# Editing a minibinder against tRNA (guanine(46)-N(7))-methyltransferase

The target is tRNA (guanine(46)-N(7))-methyltransferase from Mamiellales.

Target sequence: MTEASAFADLNLQEASKKVRGVRVRQHVNPLTKRFQTQAPAPAWREVYRDAGKPLTIDVGCAGGRFDLLYAKRNPDKNVLGLDIREPLVERGLSWGEASGVVDNVHFATCNATVSIGEWIKSYHETSGATVDLVTILHPDPHFKTKHKKRRIVQATMVRQLAREMRPGARVYLQSDVEELTEDMREKFERFSDGCFDLDHEFENPIGIPSEREVQTLGEGLPVYRVMLRRTEKACAN

Starting binder sequence: QDRDIVDKVYQDGKLIATVEEVYLGDEDAEYDEVYLNVKYPDGTVLKLEDEDALDAWLDSLPDDAYNGPNR

Predicted structure:
Amino acid sequence: MTEASAFADLNLQEASKKVRGVRVRQHVNPLTKRFQTQAPAPAWREVYRDAGKPLTIDVGCAGGRFDLLYAKRNPDKNVLGLDIREPLVERGLSWGEASGVVDNVHFATCNATVSIGEWIKSYHETSGATVDLVTILHPDPHFKTKHKKRRIVQATMVRQLAREMRPGARVYLQSDVEELTEDMREKFERFSDGCFDLDHEFENPIGIPSEREVQTLGEGLPVYRVMLRRTEKACAN
Amino acid sequence: QDRDIVDKVYQDGKLIATVEEVYLGDEDAEYDEVYLNVKYPDGTVLKLEDEDALDAWLDSLPDDAYNGPNR
Repeated sequence: MTEASAFADLNLQEASKKVRGVRVRQHVNPLTKRFQTQAPAPAWREVYRDAGKPLTIDVGCAGGRFDLLYAKRNPDKNVLGLDIREPLVERGLSWGEASGVVDNVHFATCNATVSIGEWIKSYHETSGATVDLVTILHPDPHFKTKHKKRRIVQATMVRQLAREMRPGARVYLQSDVEELTEDMREKFERFSDGCFDLDHEFENPIGIPSEREVQTLGEGLPVYRVMLRRTEKACAN
Repeated sequence: QDRDIVDKVYQDGKLIATVEEVYLGDEDAEYDEVYLNVKYPDGTVLKLEDEDALDAWLDSLPDDAYNGPNR
């Protein structure tokens, strides 16, 4: 399967011209001071046609093709693509507008390790619906030992998700790096205080490829997947 | 000082700039303090104060310049 065939349903010919002018940093250090400020949550009733739908949050949305296709094939859900790199968010918004018919997708810039908890809380308080799924697809592995603290799944993210996600909501983790996938699963086990369990009954539960996934499988390489489910345990706030 | 190459820019297959992150770390600090250097092949160095300056510098590059996805 190629990227062209995997995302053919998007049919965003005009947006492809704009992609050529977009340039982003290869690596972002999310631990710098400028990234430690809470970003204001989107005005949910303004960014979605119907904010009363279950929300899927995609952390590290990159080019946004996954988010757009997921939203198109799941009109009963809302989708939010997050990236710390503003040019990617702006391109995702341009593609959403170019489609003209995607009422249920939005993109926003934030450091998710700082803002994700308050944004989930905001959705629960103002939309009349819940955040039912958080996806973390092929996050930066930060292979150097001194840079592993820059990985997006750490205690602070796990605790925000445990605090704010409702019982039955899910977290989906995917990577082409086996050690990274196990590190993410271990961090949830270690830092969630029993608020997340493995969901053993899922095969590819998303059913929609990411851009990195298509590339990885096209090279004949494996993809590693973990689904987690928020338990009934009450977590301290 | 702890330094890492965080971006490389090519034009026509030739390296035209390297971006270096310089860590000013204080082990007591709650967050990383950094600045960035753009290093050119002729030895010229351009200091960038923050990530906004880096984004602006990247936007200033010729259309055929390439800094890859995540190399």

All structures and binding effects described here are predicted by computation, not measured in a laboratory.

## D7E and E51D

In the starting binder, Asp7 on strand 1 only grazes the target. Glu51, in the helix, packs against target Arg25 and Phe35, hydrogen-bonds to Thr32 and forms a salt bridge with Arg34. Exchanging the two acids is expected to help, and both edits are kept.

Glu7 packs against target Arg25 and Gln26 and hydrogen-bonds to the backbone of Gln26 and His27, probably thanks to its extra methylene. Asp51 shifts its salt bridge to target Arg25. Either edit could supply the gain.

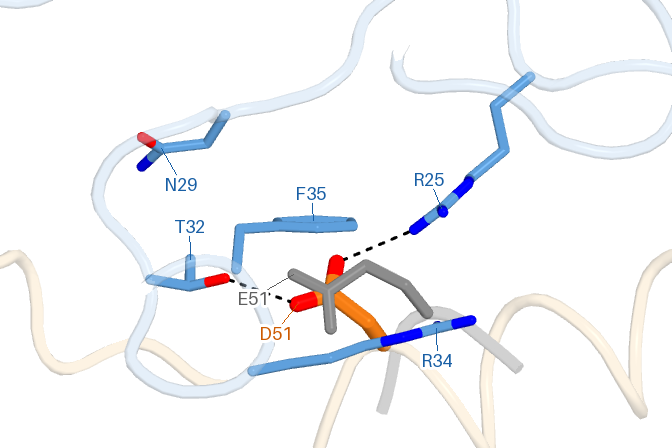
E51D, with the old side chain gray, the new one orange, and target Arg25, Asn29, Thr32, Arg34 and Phe35 blue. Dashes in these pictures mark polar contacts in a single prediction; the description keeps to bonds found in a majority of the models.

## E7H and D32F

This mutant replaces the backbone-binding Glu7 and the loop residue Asp32, which hydrogen-bonds to target Asn29 and Leu31 and pairs with Lys149 and Arg150. The edits are expected to hurt badly. The binder cannot be placed reliably, so new contacts are unknown; losing two acids beside a basic surface is a plausible cause.

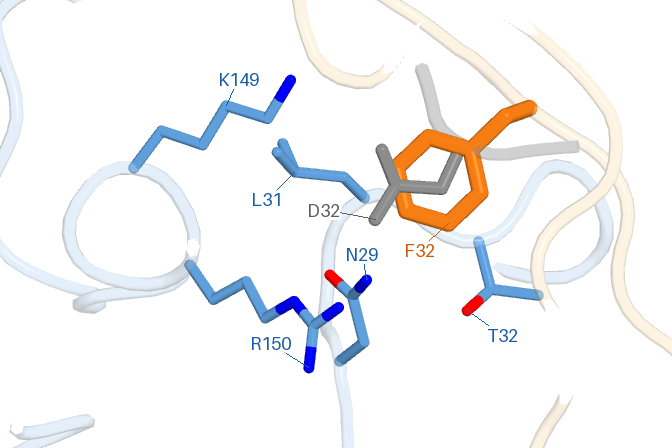
D32F with target Asn29, Leu31, Lys149 and Arg150.

## D2S, E21P and L54V

Asp2 on strand 1 pairs with target Lys146, Glu21 on strand 2 with target Arg150, and helical Leu54 rests against target Arg25. Changing all three is expected to hurt severely. No dependable binding arrangement emerges. Two charges disappear, and proline, lacking a backbone NH, may also disrupt the strand.

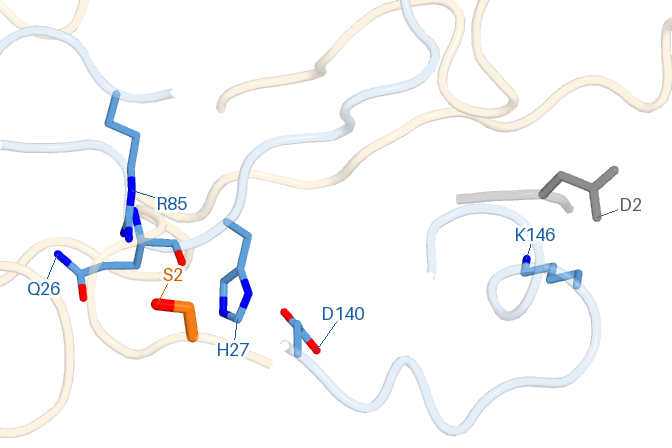
D2S overlaid on the earlier design's pose, with target Gln26, His27 and Lys146.

## E21F

Here Glu21 alone changes, giving up its bonds to target Asn29 and Arg150. Phenylalanine is expected to hurt. The ring lies against target Asn29, while binder Asp4 loses its links to target Lys144, Lys146 and His147. Packing apparently cannot replace the acid, even though binder Asp2 now pairs with target Arg150.

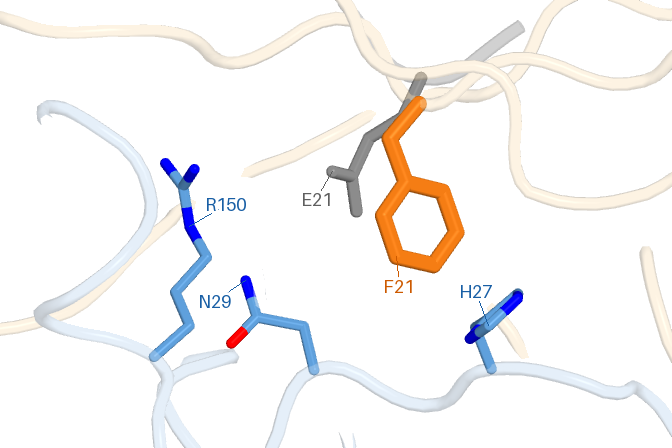
E21F beside target His27, Asn29 and Arg150.

## E27Y and D51W

Loop residue Glu27 only brushes target Lys149, whereas Asp51 bonds to target Arg25 and Thr32. Aromatics at both positions are expected to hurt greatly. Tyr27 meets target Lys146 and Lys149, and Trp51 lies against target Arg25 and His27 through Asn29. The indole may be too bulky for the aspartate's polar site.

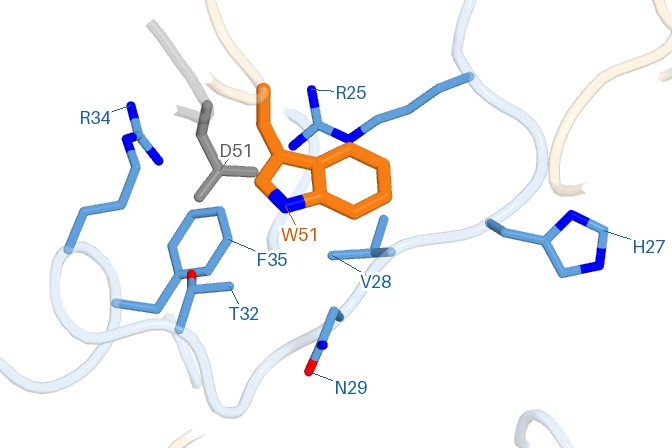
D51W among target Arg25, His27, Val28, Asn29, Thr32, Arg34 and Phe35.

## D32I, D52W and R71N

Asp32 pairs with target Lys149 and Arg150, helical Asp52 pairs with target Arg34, and terminal Arg71 touches target Ala62, Leu88 and Arg91. The edits are expected to make little difference and are not kept.

Ile32 retains the backbone hydrogen bond to target Leu31, Trp52 leans on target Arg34, and Asn71 makes scant contact. New packing, plus a salt bridge from binder Asp4 to target Arg150, may offset the lost pairings.

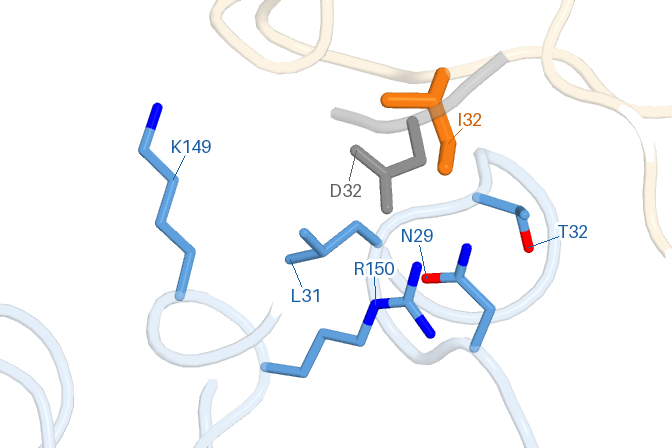
D32I near target Asn29, Leu31, Thr32, Lys149 and Arg150.

## Y31V

Tyr31, in a binder loop, lies against target Lys33 and Gln36. Valine is expected to help and joins the best design so far. It still touches target Lys33, suggesting that a small nonpolar group suffices, though the contacts do not clearly explain the gain.

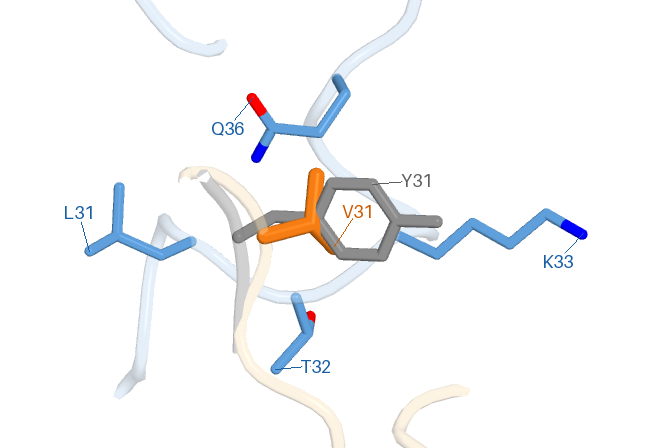
Y31V with target Leu31, Thr32, Lys33 and Gln36.

## D55S and N67S

Helical Asp55 pairs with target Arg34. Asn67, in the binder's C-terminal loop, packs against target Arg23 and hydrogen-bonds to the Val24 backbone. Two serines are expected to hurt substantially. Ser55 keeps only a hydrogen bond to target Arg34, and Ser67 nearly loses contact. Lost charge and shorter reach may both contribute.

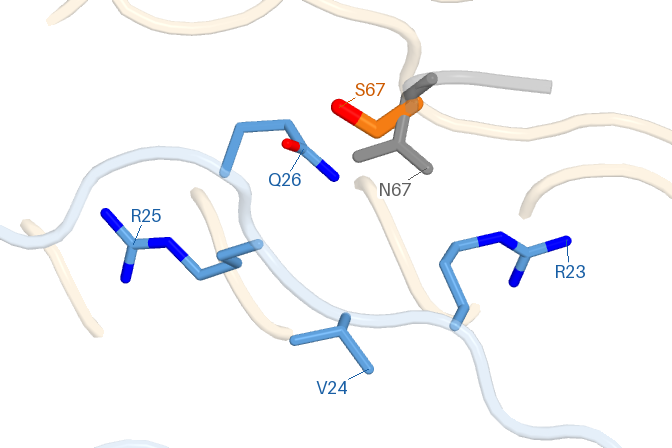
N67S alongside target Arg23 through Gln26.

## E7D

This mutant reverts Glu7, which holds the backbone of target Gln26 and His27. The reversal is expected to hurt. Asp7 has the same charge but scarcely reaches the target, so side-chain length probably matters here.

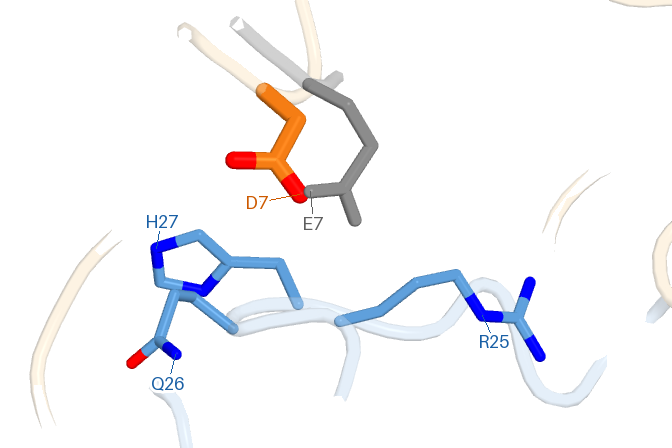
E7D beside target Arg25, Gln26 and His27.

## P62E, D63N and G68S

In the C-terminal loop, the Pro62 backbone hydrogen-bonds to target Arg23, while Asp63 and Gly68 make only glancing contact. Together, the edits are expected to hurt considerably. Glu62 preserves that bond and the other two engage little, but binder Glu7 loses its bond to target His27. Replacing proline and glycine may alter the loop's preferred shape.

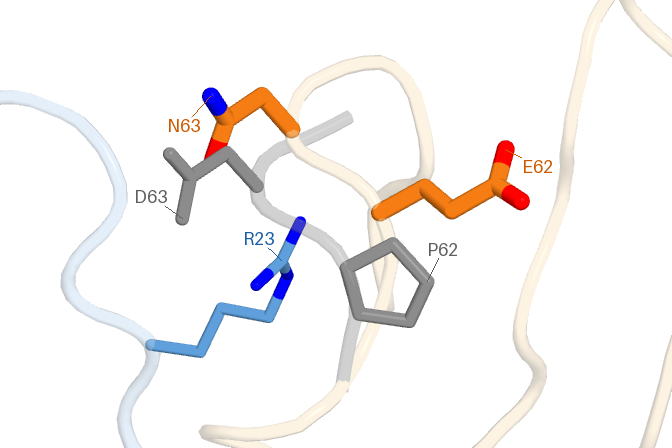
P62E and D63N with target Arg23.

## L58A and P62R

Helical Leu58 packs against target Arg23 and Arg25, and both it and Pro62 hold Arg23 through their backbones. This mutant is expected to hurt binding sharply. Both new residues lose their hold on the target. Alanine probably offers too little surface, and arginine may be unwelcome beside this basic segment.

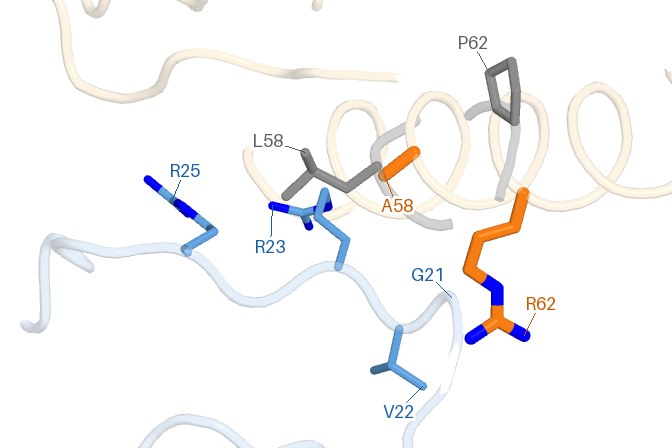
L58A and P62R near target Gly21, Val22, Arg23 and Arg25.

## N67L

Asn67, bonded to the target's Val24 backbone, becomes a nonpolar residue of similar size. The edit is expected to hurt. Leu67 still packs against target Arg23, but its side chain cannot hydrogen-bond, suggesting that the amide matters.

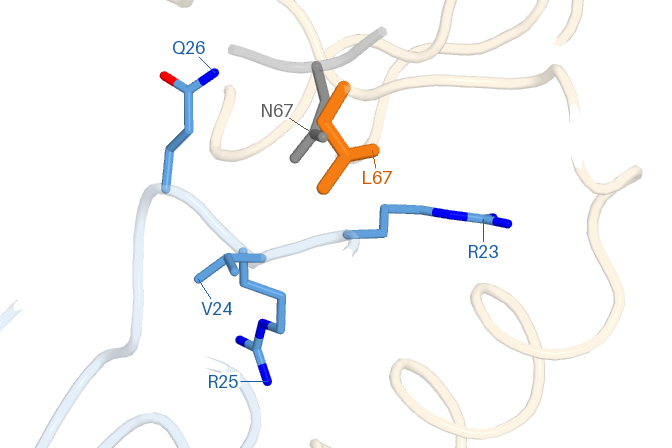
N67L alongside target Arg23 through Gln26.

## D51T and L58Q

Along the helix, Asp51 bonds to target Arg25, Thr32 and Arg34, and Leu58 rests against target Arg23 and Arg25. Replacing both is expected to hurt greatly. Thr51 keeps only packing against target Arg34 and Phe35, while Gln58 trades packing against target Arg23 for a hydrogen bond. That bond seemingly cannot repay the combined losses.

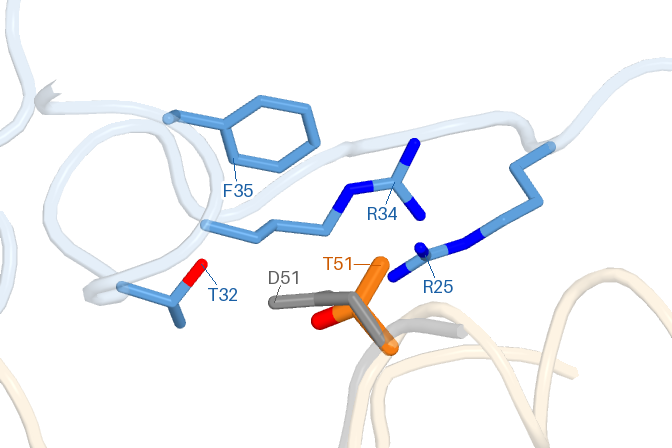
D51T with target Arg25, Thr32, Arg34 and Phe35.

## E7Y, N67S and P69H

Glu7, Asn67 and loop residue Pro69 all hydrogen-bond to the target stretch from Val24 to His27. These edits are expected to hurt severely. Tyr7 merely packs against target Arg25, and Ser67 and His69 hardly engage. Losing hydrogen bonds along this stretch is the likely cause.

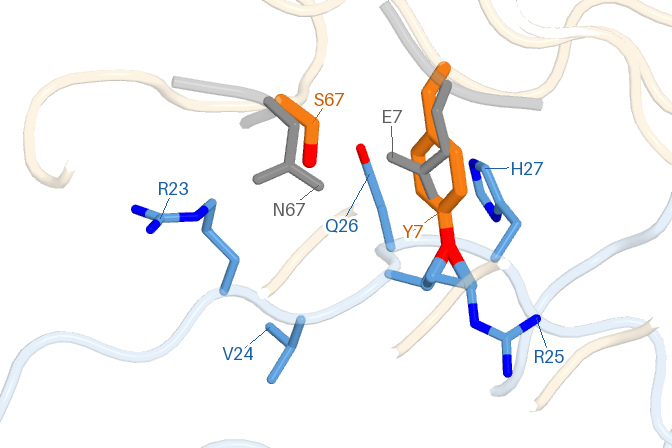
E7Y and N67S beside target Arg23 through His27.

## A29D and L36F

Loop residue Ala29 grazes target Lys149, and Leu36 on strand 3 has no lasting target contact. The pair of edits is expected to help and is carried forward. The Asp29 backbone hydrogen-bonds to target Lys149, while Phe36 just reaches target Arg25. Added negative charge or better packing within the binder could be responsible.

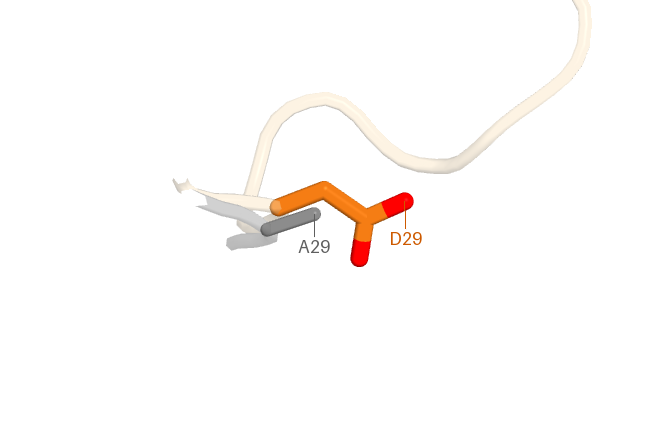
A29D, with no target residue near enough to be drawn.

## D63E

Asp63 sits at the fringe of the interface, brushing target Arg23. Lengthening it is expected neither to help nor to hurt, and the best design so far stands. Glu63 stays equally peripheral, which probably explains the indifference.

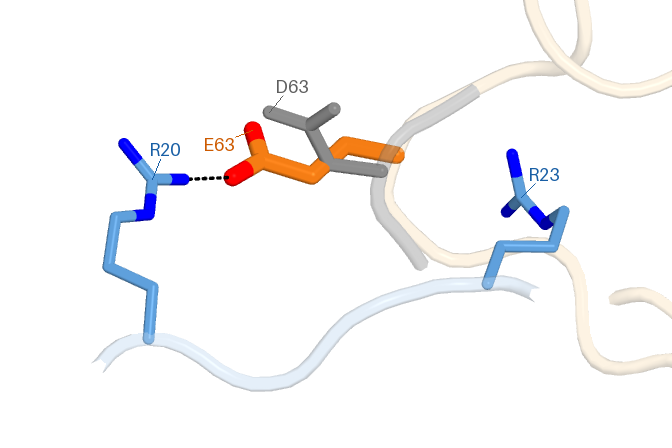
D63E with target Arg20 and Arg23.

## L58S

Leu58, which packs against target Arg23 and Arg25, now changes alone. Serine is expected to hurt. It adds a hydrogen bond to target Arg23 but loses the packing, and binder Pro62 and Pro69 lose their backbone bonds. As the alanine and glutamine mutants also suggest, nonpolar bulk seems to suit the arginines' hydrocarbon stems.

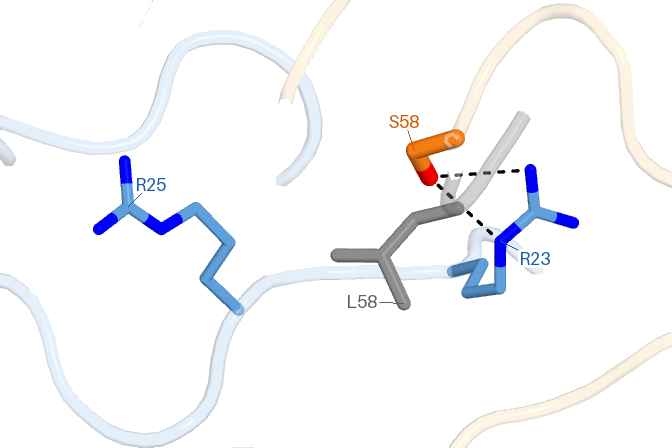
L58S with target Arg23 and Arg25.

## Y23N, F36Y and D63E

Tyr23 on strand 2 packs against target His147 and Arg150 and hydrogen-bonds to the latter. Phe36 and Asp63 skim target Arg25 and Arg23, respectively. The combination is expected to help, and all three edits are kept.

Asn23 largely withdraws, Glu63 remains peripheral, and Tyr36 hydrogen-bonds to target Arg25. The new hydroxyl is a plausible contributor, but no mutant isolates it.

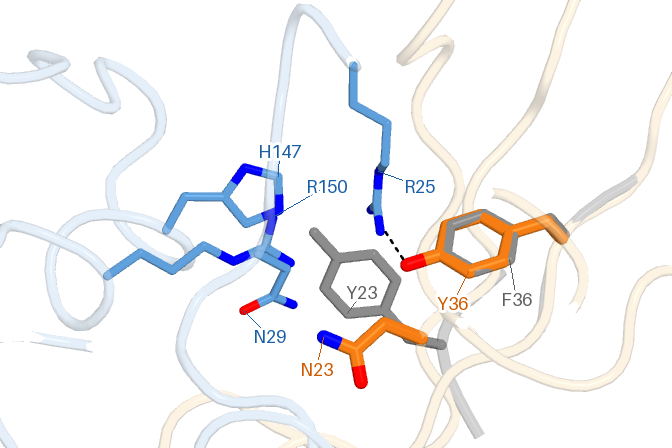
Y23N and F36Y with target Arg25, Asn29, His147 and Arg150.

## D7E, Y23N, A29D, Y31V, L36Y, E51D and D63E together

The best design overall carries these seven edits. Its interface is modelled with confidence, and it is predicted to bind far better than the starting design.

Final binder sequence: QDRDIVEKVYQDGKLIATVEEVNLGDEDDEVDEVYYNVKYPDGTVLKLEDDDALDAWLDSLPEDAYNGPNR

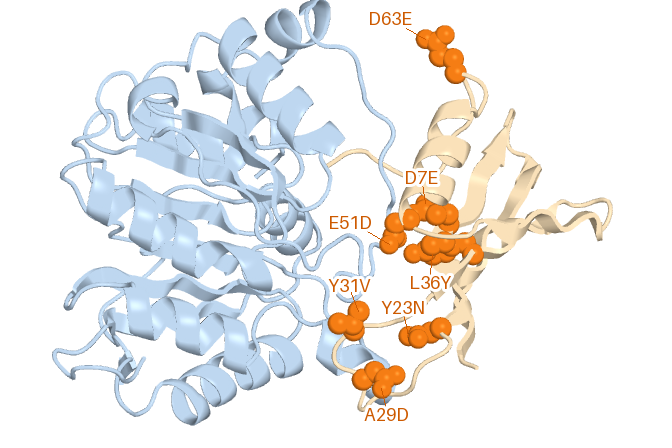
The final complex, with the target pale blue, the binder pale orange and side chains that differ from the start as orange spheres.

The predictions favor a binder that grips the target loop from Arg23 to His27. That grip calls for glutamate's reach at binder position 7, leucine's nonpolar bulk at 58 and asparagine's amide at 67, supported by backbone bonds from Pro62 and Pro69. Valine is preferred to tyrosine at 31, and tyrosine at 36 belongs to the best combination.

They also favor acids facing the target's basic patches. Binder Asp51, Asp52 and Asp55 meet the target's Arg25 and Arg34 patch, while binder Asp2, Asp4, Glu21 and Asp32 meet the target's basic residues from Lys144 to Arg150. Of these acids, only Glu21 is tested alone, and Asp32 and Asp52 appear replaceable in one combination.

The predictions argue against shortening binder residues 7 or 58 and against nonpolar replacements at 21 or 67. Less certainly, because the edits come in groups, they disfavor aromatics at 7 or 51, proline in strand 2, and removing the prolines and glycine of the C-terminal loop.